The target was the bacterial ribonuclease VapC, with the sequence: MTYLLDSNVCIRLINNSSLVVTNRLASLQPEDIVISTITLLELYYGAYRSIQLERNLAILQRFFSQFNIIHLDSAAAVIAGRLRAELAASGTPIGPYDVQIAAIAMANNLILVTHNTREFGRVNGLQIEDWEEES

The starting binder was a nanobody of 121 residues: EVQLVESGGGVVQPGGSLRLSCAASGFIVSKSLMSWVRQAPGKGPEWVSSILPVGNMKLYADSVKGRFTISRDNSKNTLYLQMNSLRPEDTALYYCARDSFNGDDDDYDVSSQGTLVTVSS

Predicted complex (target, then binder):
């Protein structure tokens, strides 16, 4: 069982701002967690916009070094193209980065960890967990 | 009430050492992203060092790497900065802060008032 974390979950972990997220991660091994290069893109974009650039780069470099990084490869790109066409045909498109994240998860049989379940729930065949769901 | 109180500043010769302390109340240091920041006269704030709550990871600005060591004592809820091989350019007001990483626009949400470190002959 391998989990793919989105950007918001990574931020929660860095700040220790969600006990549920932190406890779920603590129950797992590092090899059970992957982070996509799309998440790297999103968080490094934020860092390069910040007046605290040096601090943010140091935080991200160290945080990401703990986990395996997974890429949008050819297999995932084929799935991303299919998902984009399917979602457009049903009138329920999602963001272009979200399509890529979903495709990476599906190509690699990963469980996407996200609180954005409304948008990602539109993707047929995507395994999703919301670690911040209250119940 | 959240509060940070630092101590340990002073005057030291080049090549000397100082240890800064930052005692926290109202929150748990070991569960927070904590930072040391300095501000030299006439300049803006400069990030010095951070310790992450996850993995006890310690981070340093390039200007202090290899010379400064951040640490914490969880039983005393206190953050430390060991400063070795001090240089005149390390002269600044040093303060500690509880940090918040937002992924875009970040700020320190609580900070101490600061302690002056002067490195001069």
């Amino acid at each position: 069982m391998t989990y793919l974390l989105d950007s918001n979950v990574c931020i929660r972990l860095i700040n220790n701002s969600s006990l549920v997220v932190t406890n779920r991660l603590a129950s797992l091994q590092p090899e059970d967690i992957v982070i996509s290069t799309i998440t790297l893109l999103e968080l490094y974009y934020g860092a390069y916009r910040s007046i605290q650039l040096e601090r943010n780069l140091a935080i991200l470099q160290r945080f990401f070094s703990q986990f395996n990084i997974i890429h949008l490869d050819s297999a995932a790109a084929v799935i991303a193209g299919r998902l984009r066409a399917e979602l457009a045909a049903s009138g329920t498109p999602i963001g272009p980065y979200d399509v890529q994240i979903a495709a990476i998860a599906m190509a690699n049989n990963l469980i996407l960890v996200t609180h954005n379940t409304r948008e990602f729930g539109r993707v047929n065949g995507l395994q999703i967990e919301d670690w911040e769901e209250e119940s | 009430e959240v509060q940070l109180v630092e101590s340990g500043g002073g005057v030291v010769q080049p090549g000397g050492s100082l240890r800064l302390s930052c005692a926290a109340s109202g929150f748990i240091v070991s569960k927070s992203l904590m930072s040391w920041v300095r501000q030299a006269p006439g300049k803006g704030p400069e990030w010095v060092s951070s310790i992450l709550p996850v993995g006890n990871m310690k981070l340093y600005a390039d200007s202090v790497k290899g010379r400064f060591t951040i640490s914490r004592d969880n039983s005393k809820n206190t953050l430390y900065l060991q400063m070795n091989s001090l240089r005149p350019e390390d002269t600044a007001l040093y303060y500690c802060a509880r940090d918040s990483f937002n992924g875009d626009d970040d700020d320190y949400d609580v900070s101490s008032q600061g302690t002056l470190v002067t490195v001069s002959s």

The site lay mostly on helices of the target. Binder F101 rested against a hydrophobic patch formed by target I11, I14, I59 and L60, while binder W47, L52, M57 and L59 lined the stretch from target E54 to Q66. Polar contacts included a salt bridge from binder D99 to target R55 and backbone hydrogen bonds to target N15 and N16. Residues are numbered sequentially along each chain, not by an antibody convention.

All structures, and all verdicts on whether a mutation helped, hurt or preserved binding, were computed rather than measured. Each candidate was built from and compared with the best design so far, called the reference.

## Candidate 1: G103→K

Binder G103 only grazed target I11, L43, G46 and A47. Placed in the starting design, G103→K seemed inconsequential for predicted binding, and it was not kept.

The lysine lay against target I11 and L43 and formed a salt bridge with E42. The cost of ordering and partly desolvating a long, charged side chain may have cancelled the value of these contacts.

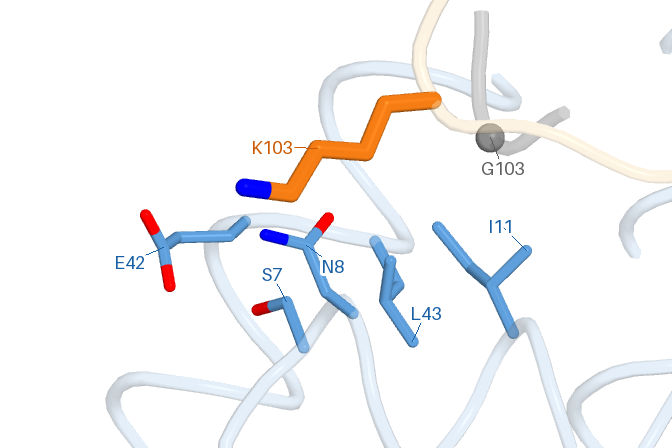
Binder G103→K is shown with target S7, N8, I11, E42 and L43, with the old side chain gray, the new one orange and target residues blue, as in all close-ups. Each close-up shows one of several predicted models, with close polar atoms joined by dashes; only those that persist from model to model count as bonds in the text.

## Candidate 2: S32→Y/S100→D

Binder S32 had no stable contact with the target, and binder S100 only brushed target N15 and R55. There was reason to expect that S32→Y/S100→D made binding stronger, and this candidate became the reference.

Binder D100 formed a hydrogen bond with target N15, whose amide is a natural partner for a carboxylate. Binder Y32 made no lasting contact, although it could have influenced the shape of its loop. Because the mutations came together, neither could be given the credit alone.

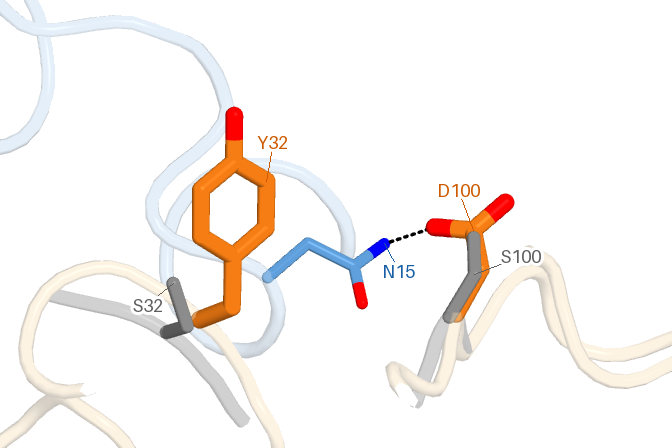
Binder S32→Y/S100→D is shown with target N15.

## Candidate 3: V54→L/D99→E

Binder V54 scarcely reached target L13, while binder D99 lay against target R55 and formed a salt bridge with it. V54→L/D99→E was best thought of as a large downgrade to predicted binding, and the reference stood.

Binder L54 reached target F63, and E99 preserved the contacts with target R55. Elsewhere, however, binder F101 lost target I11, and binder D106 lost both its packing and its salt bridge with target R55. The longer glutamate may have displaced the loop carrying these residues, but the leucine could also have been responsible.

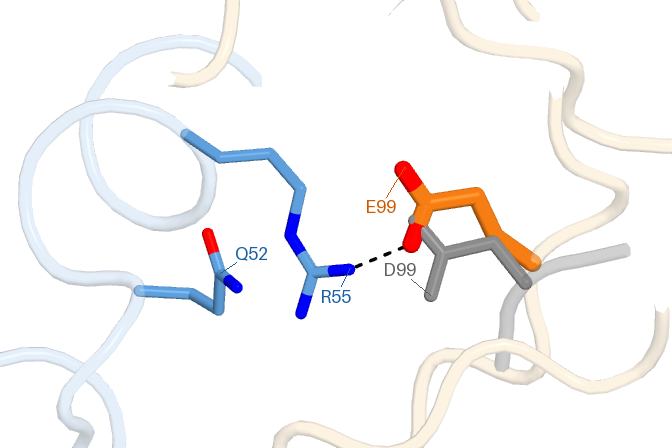
Binder D99→E is shown with target Q52 and R55.

## Candidate 4: D106→M

Binder D106 sat against target Q52 and R55, forming a salt bridge with the arginine. Against the reference, D106→M likely tied on modelled binding, so the aspartate stayed.

Methionine retained only the packing with target Q52. The salt bridge was perhaps worth little because binder D99 already offered target R55 a countercharge.

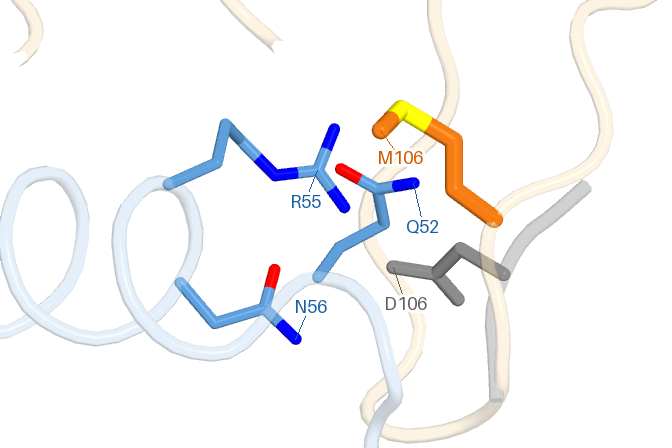
Binder D106→M is shown with target Q52, R55 and N56.

## Candidate 5: S50→R/P53→T

Binder S50 made marginal contact with target R55, and binder P53 rested on target N16. In the reference, S50→R/P53→T seemed highly unfavorable to predicted binding, and both mutations were dropped.

The complex could not be modelled reliably, so no new contacts were available to explain the result. An arginine might have crowded and repelled target R55, or removing the proline might have loosened its loop, but both ideas remained conjecture.

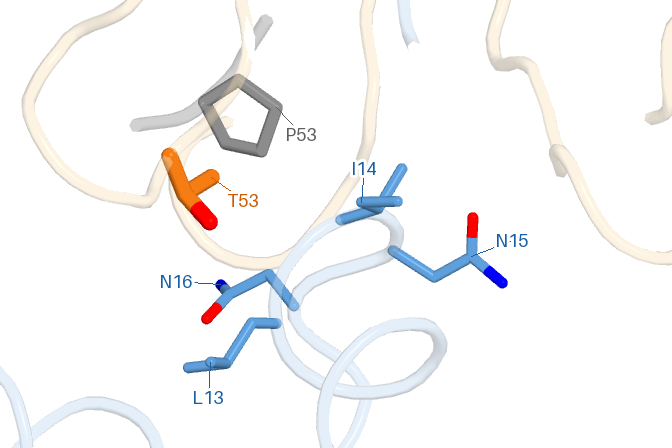
Binder P53→T is shown with target L13, I14, N15 and N16.

## Candidate 6: D104→E

Binder D104 formed a salt bridge with target R49. There was reason to expect that D104→E weakened binding, and the reference was unchanged.

The glutamate found no steady partner. Binder D100 also lost its hydrogen bond to target N15, and binder F101 and D106 lost their packing against target I11 and R55, respectively. Since the charge was the same, the extra methylene probably spoiled the local geometry, with effects that spread along the loop.

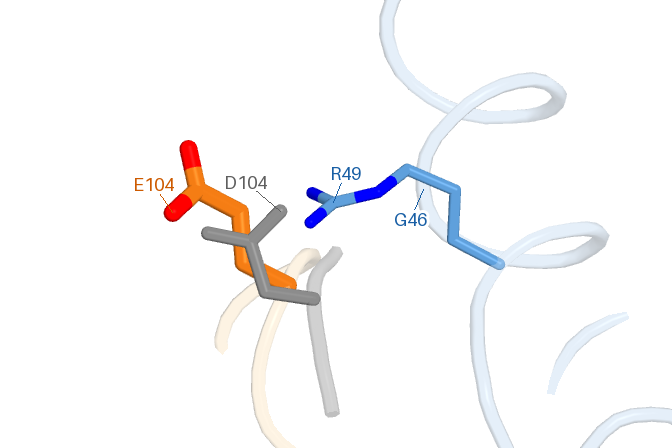
Binder D104→E is shown with target G46 and R49.

## Candidate 7: G55→F

Binder G55 made no consistent contact with the target. G55→F could be regarded as an upgrade to predicted binding, and it joined Y32 and D100 in the new reference.

The phenylalanine settled against target L25, F63, Q66 and F67. Covering this largely hydrophobic surface, which glycine had no side chain to reach, probably outweighed the accompanying loss of packing between binder D106 and target R55.

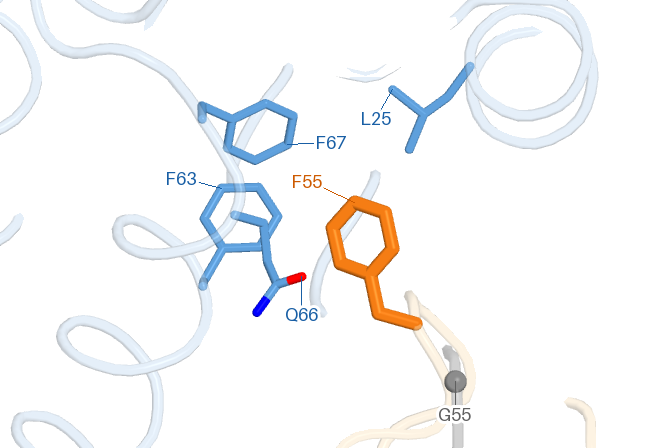
Binder G55→F is shown with target L25, F63, Q66 and F67.

## Candidate 8: F101→G

Binder F101 nestled among target I11, I14, N56, I59 and L60, and its backbone formed a hydrogen bond with target N15. Against the reference, F101→G was predicted to lose heavily on binding, and it was discarded.

Glycine kept the backbone hydrogen bond but none of the packing, and binder D100 lost its bond to target N15. Removing the ring presumably left a hydrophobic gap in the interface and made the loop more flexible.

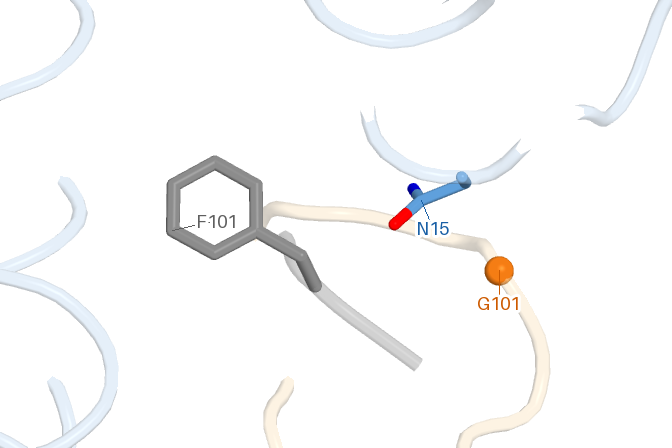
Binder F101→G is shown with target N15, with the old binder laid onto the new pose.

## Candidate 9: D106→N

In the current reference, binder D106 formed hydrogen bonds with target S50 and the backbone of target Q52, packed against that glutamine, and made a salt bridge with target R55. D106→N seemed to be of no consequence for computed binding and was not adopted.

The asparagine held none of these contacts steadily. Together with the methionine result, this suggested that the polar contacts at position 106 brought little net benefit, perhaps because water could satisfy the same groups nearly as well.

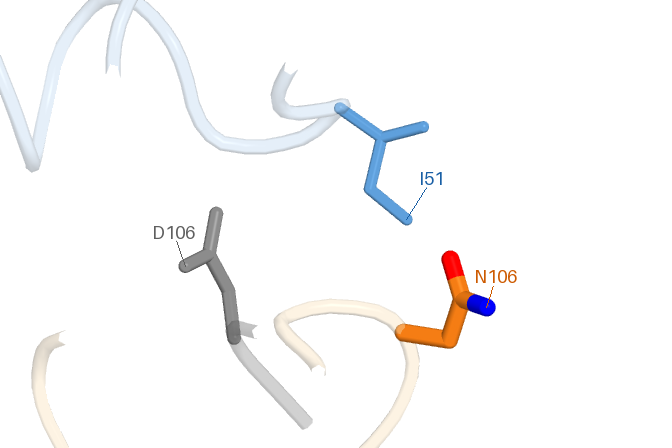
Binder D106→N is shown with target I51, with the old binder superimposed on the new pose.

## Candidate 10: D100→R

Binder D100 formed a hydrogen bond with target N15. There was reason to expect that D100→R made binding neither stronger nor weaker, and the aspartate remained.

The arginine only skimmed target N15 and R55. Binder G103 gained a backbone-to-backbone hydrogen bond with target A47 and binder D104 came against target G46, while binder Y108 lost its packing with target Q52. These shifts may have balanced out. The tolerance of a charge reversal implied that the D100 hydrogen bond was dispensable, and it left the source of the gain in candidate 2 unresolved.

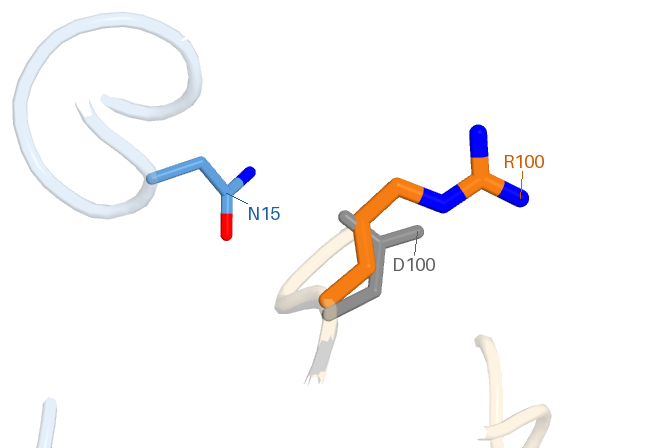
Binder D100→R is shown with target N15.

## Candidate 11: L52→D

Binder L52 leaned on target I59. L52→D was best viewed as a neutral mutation for predicted binding, and the leucine was retained.

The aspartate made only a glancing contact with target I14. Nearby, however, binder V54 gained packing against target N16 and T22, and binder F55 against target L13. A charge beside hydrophobic residues is usually costly, but here an adjustment of the loop may have compensated.

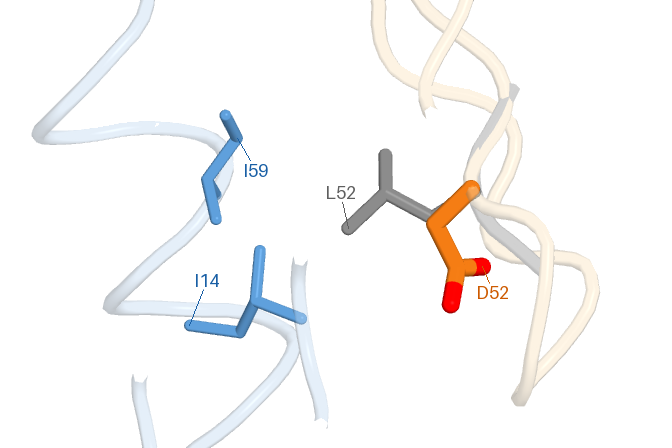
Binder L52→D is shown with target I14 and I59.

## Candidate 12: M57→R/F101→W

Binder M57 lay against target R62 and F63, while binder F101 occupied the patch of target I11, I14, N56, I59 and L60. Against the reference, M57→R/F101→W likely lost by a wide margin on modelled binding, and neither mutation was kept.

Binder R57 formed a hydrogen bond with target Q66 but packed beside the like charge of target R62. Binder W101 kept the hydrophobic contacts and the backbone bond to target N15, and formed a hydrogen bond with target N56. Binder L52 also reached target R62. However, binder D99 lost its packing with target R55, and binder D100 and Y108 lost hydrogen bonds to target N15 and Q52, respectively. Charge repulsion, displacement by the larger ring, or both could have caused the decline.

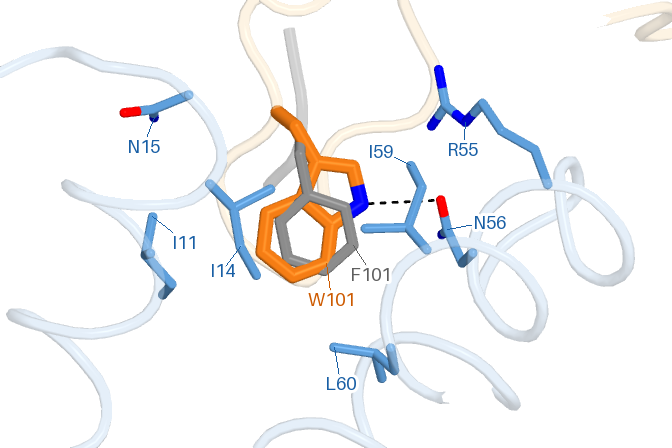
Binder F101→W is shown with target I11, I14, N15, R55, N56, I59 and L60.

## Candidate 13: F101→H

Here binder F101, with its ring on the hydrophobic patch and its backbone bonded to target N15, was mutated alone. F101→H seemed strongly unfavorable to predicted binding, and the phenylalanine stayed.

Histidine retained only a faint contact with target N15. Its smaller, more polar ring was probably a poor match for the target's isoleucines and leucine, so aromatic character alone did not appear sufficient.

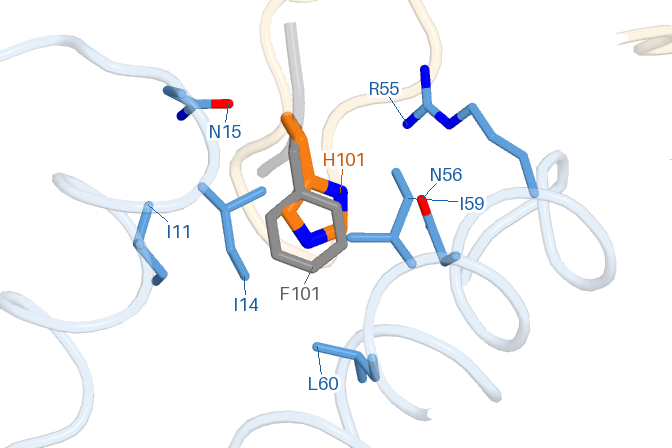
Binder F101→H is shown with target I11, I14, N15, R55, N56, I59 and L60.

## Candidate 14: M57→E

Binder M57 touched both target R62 and F63. There was reason to expect weaker binding from M57→E, and it was not carried forward.

The glutamate stayed against target R62 and formed a salt bridge with it, but no longer packed against target F63. The arginine in candidate 12 had also lacked that contact. Nonpolar packing at this position was therefore probably worth more than a complementary charge.

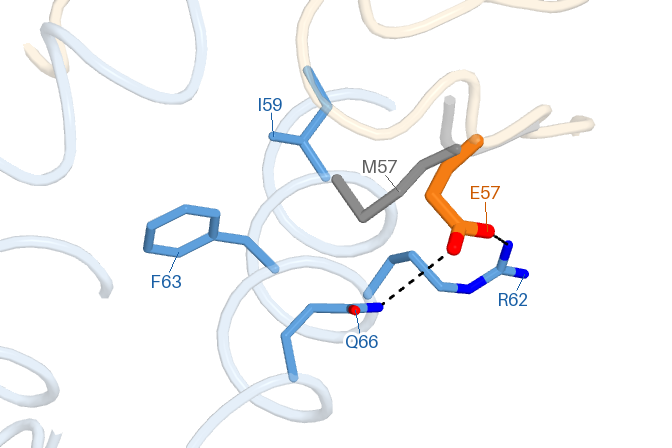
Binder M57→E is shown with target I59, R62, F63 and Q66.

## Candidate 15: L33→F

Binder L33 only just reached target I14 and I59. L33→F could be thought of as an upgrade to computed binding, and this candidate became the reference.

The phenylalanine packed against target R55 and I59. Binder V54 also gained contact with target I14, while binder Y108 lost its packing with target Q52. The larger ring plausibly filled space that leucine had left open, offering a flat surface suited to both arginine and isoleucine.

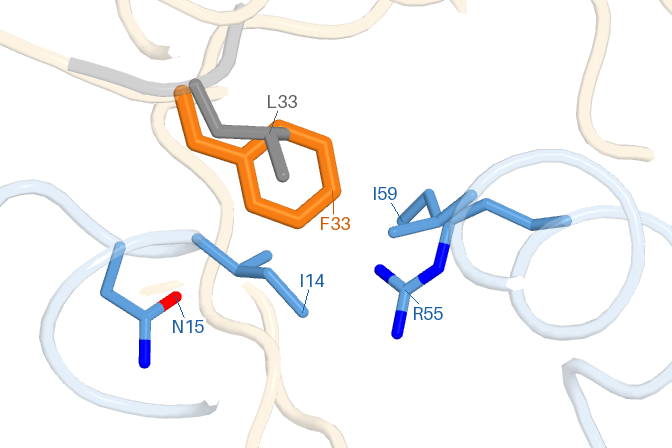
Binder L33→F is shown with target I14, N15, R55 and I59.

## The resulting design

The best design was candidate 15, which carried S32→Y/L33→F/G55→F/S100→D: EVQLVESGGGVVQPGGSLRLSCAASGFIVSKYFMSWVRQAPGKGPEWVSSILPVFNMKLYADSVKGRFTISRDNSKNTLYLQMNSLRPEDTALYYCARDDFNGDDDDYDVSSQGTLVTVSS

It was predicted to bind far better than the starting nanobody, and its interface was modelled with confidence.

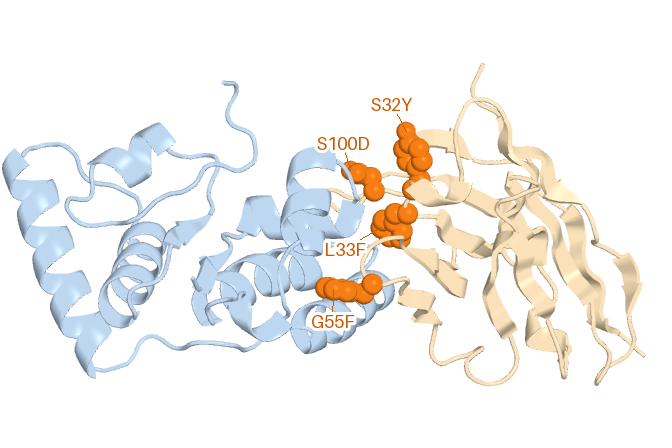
The whole final complex is shown with the target pale blue, the binder pale orange and the side chains that differ from the start as orange spheres.

The predictions favored a binder that covered the hydrophobic faces of the target's helices with well-fitted nonpolar side chains. Binder F101 appeared to anchor the interface on target I11, I14, I59 and L60. Binder F33 added packing against target R55 and I59, and binder F55 extended the interface to target F63, Q66 and F67. Methionine was preferred at binder position 57, beside target R62 and F63. Binder W47 and L59 also packed against the target, but were never varied.

Among the polar contacts, the predictions favored the short aspartate at binder position 104, opposite target R49. Aspartate was also the safer choice at binder position 99, opposite target R55, although it was never mutated alone. Binder Y32 and D100 were favored as a pair, while positions 52, 100, 103 and 106 tolerated the alternatives tried singly, without gain.

The predictions argued against glycine or histidine at binder position 101, a longer acid at 104, and trading nonpolar packing for a charge at 57. They also disfavored V54→L/D99→E, S50→R/P53→T and M57→R/F101→W as pairs. New salt bridges did not improve predicted binding, whereas aromatic rings that reached uncovered hydrophobic surface did.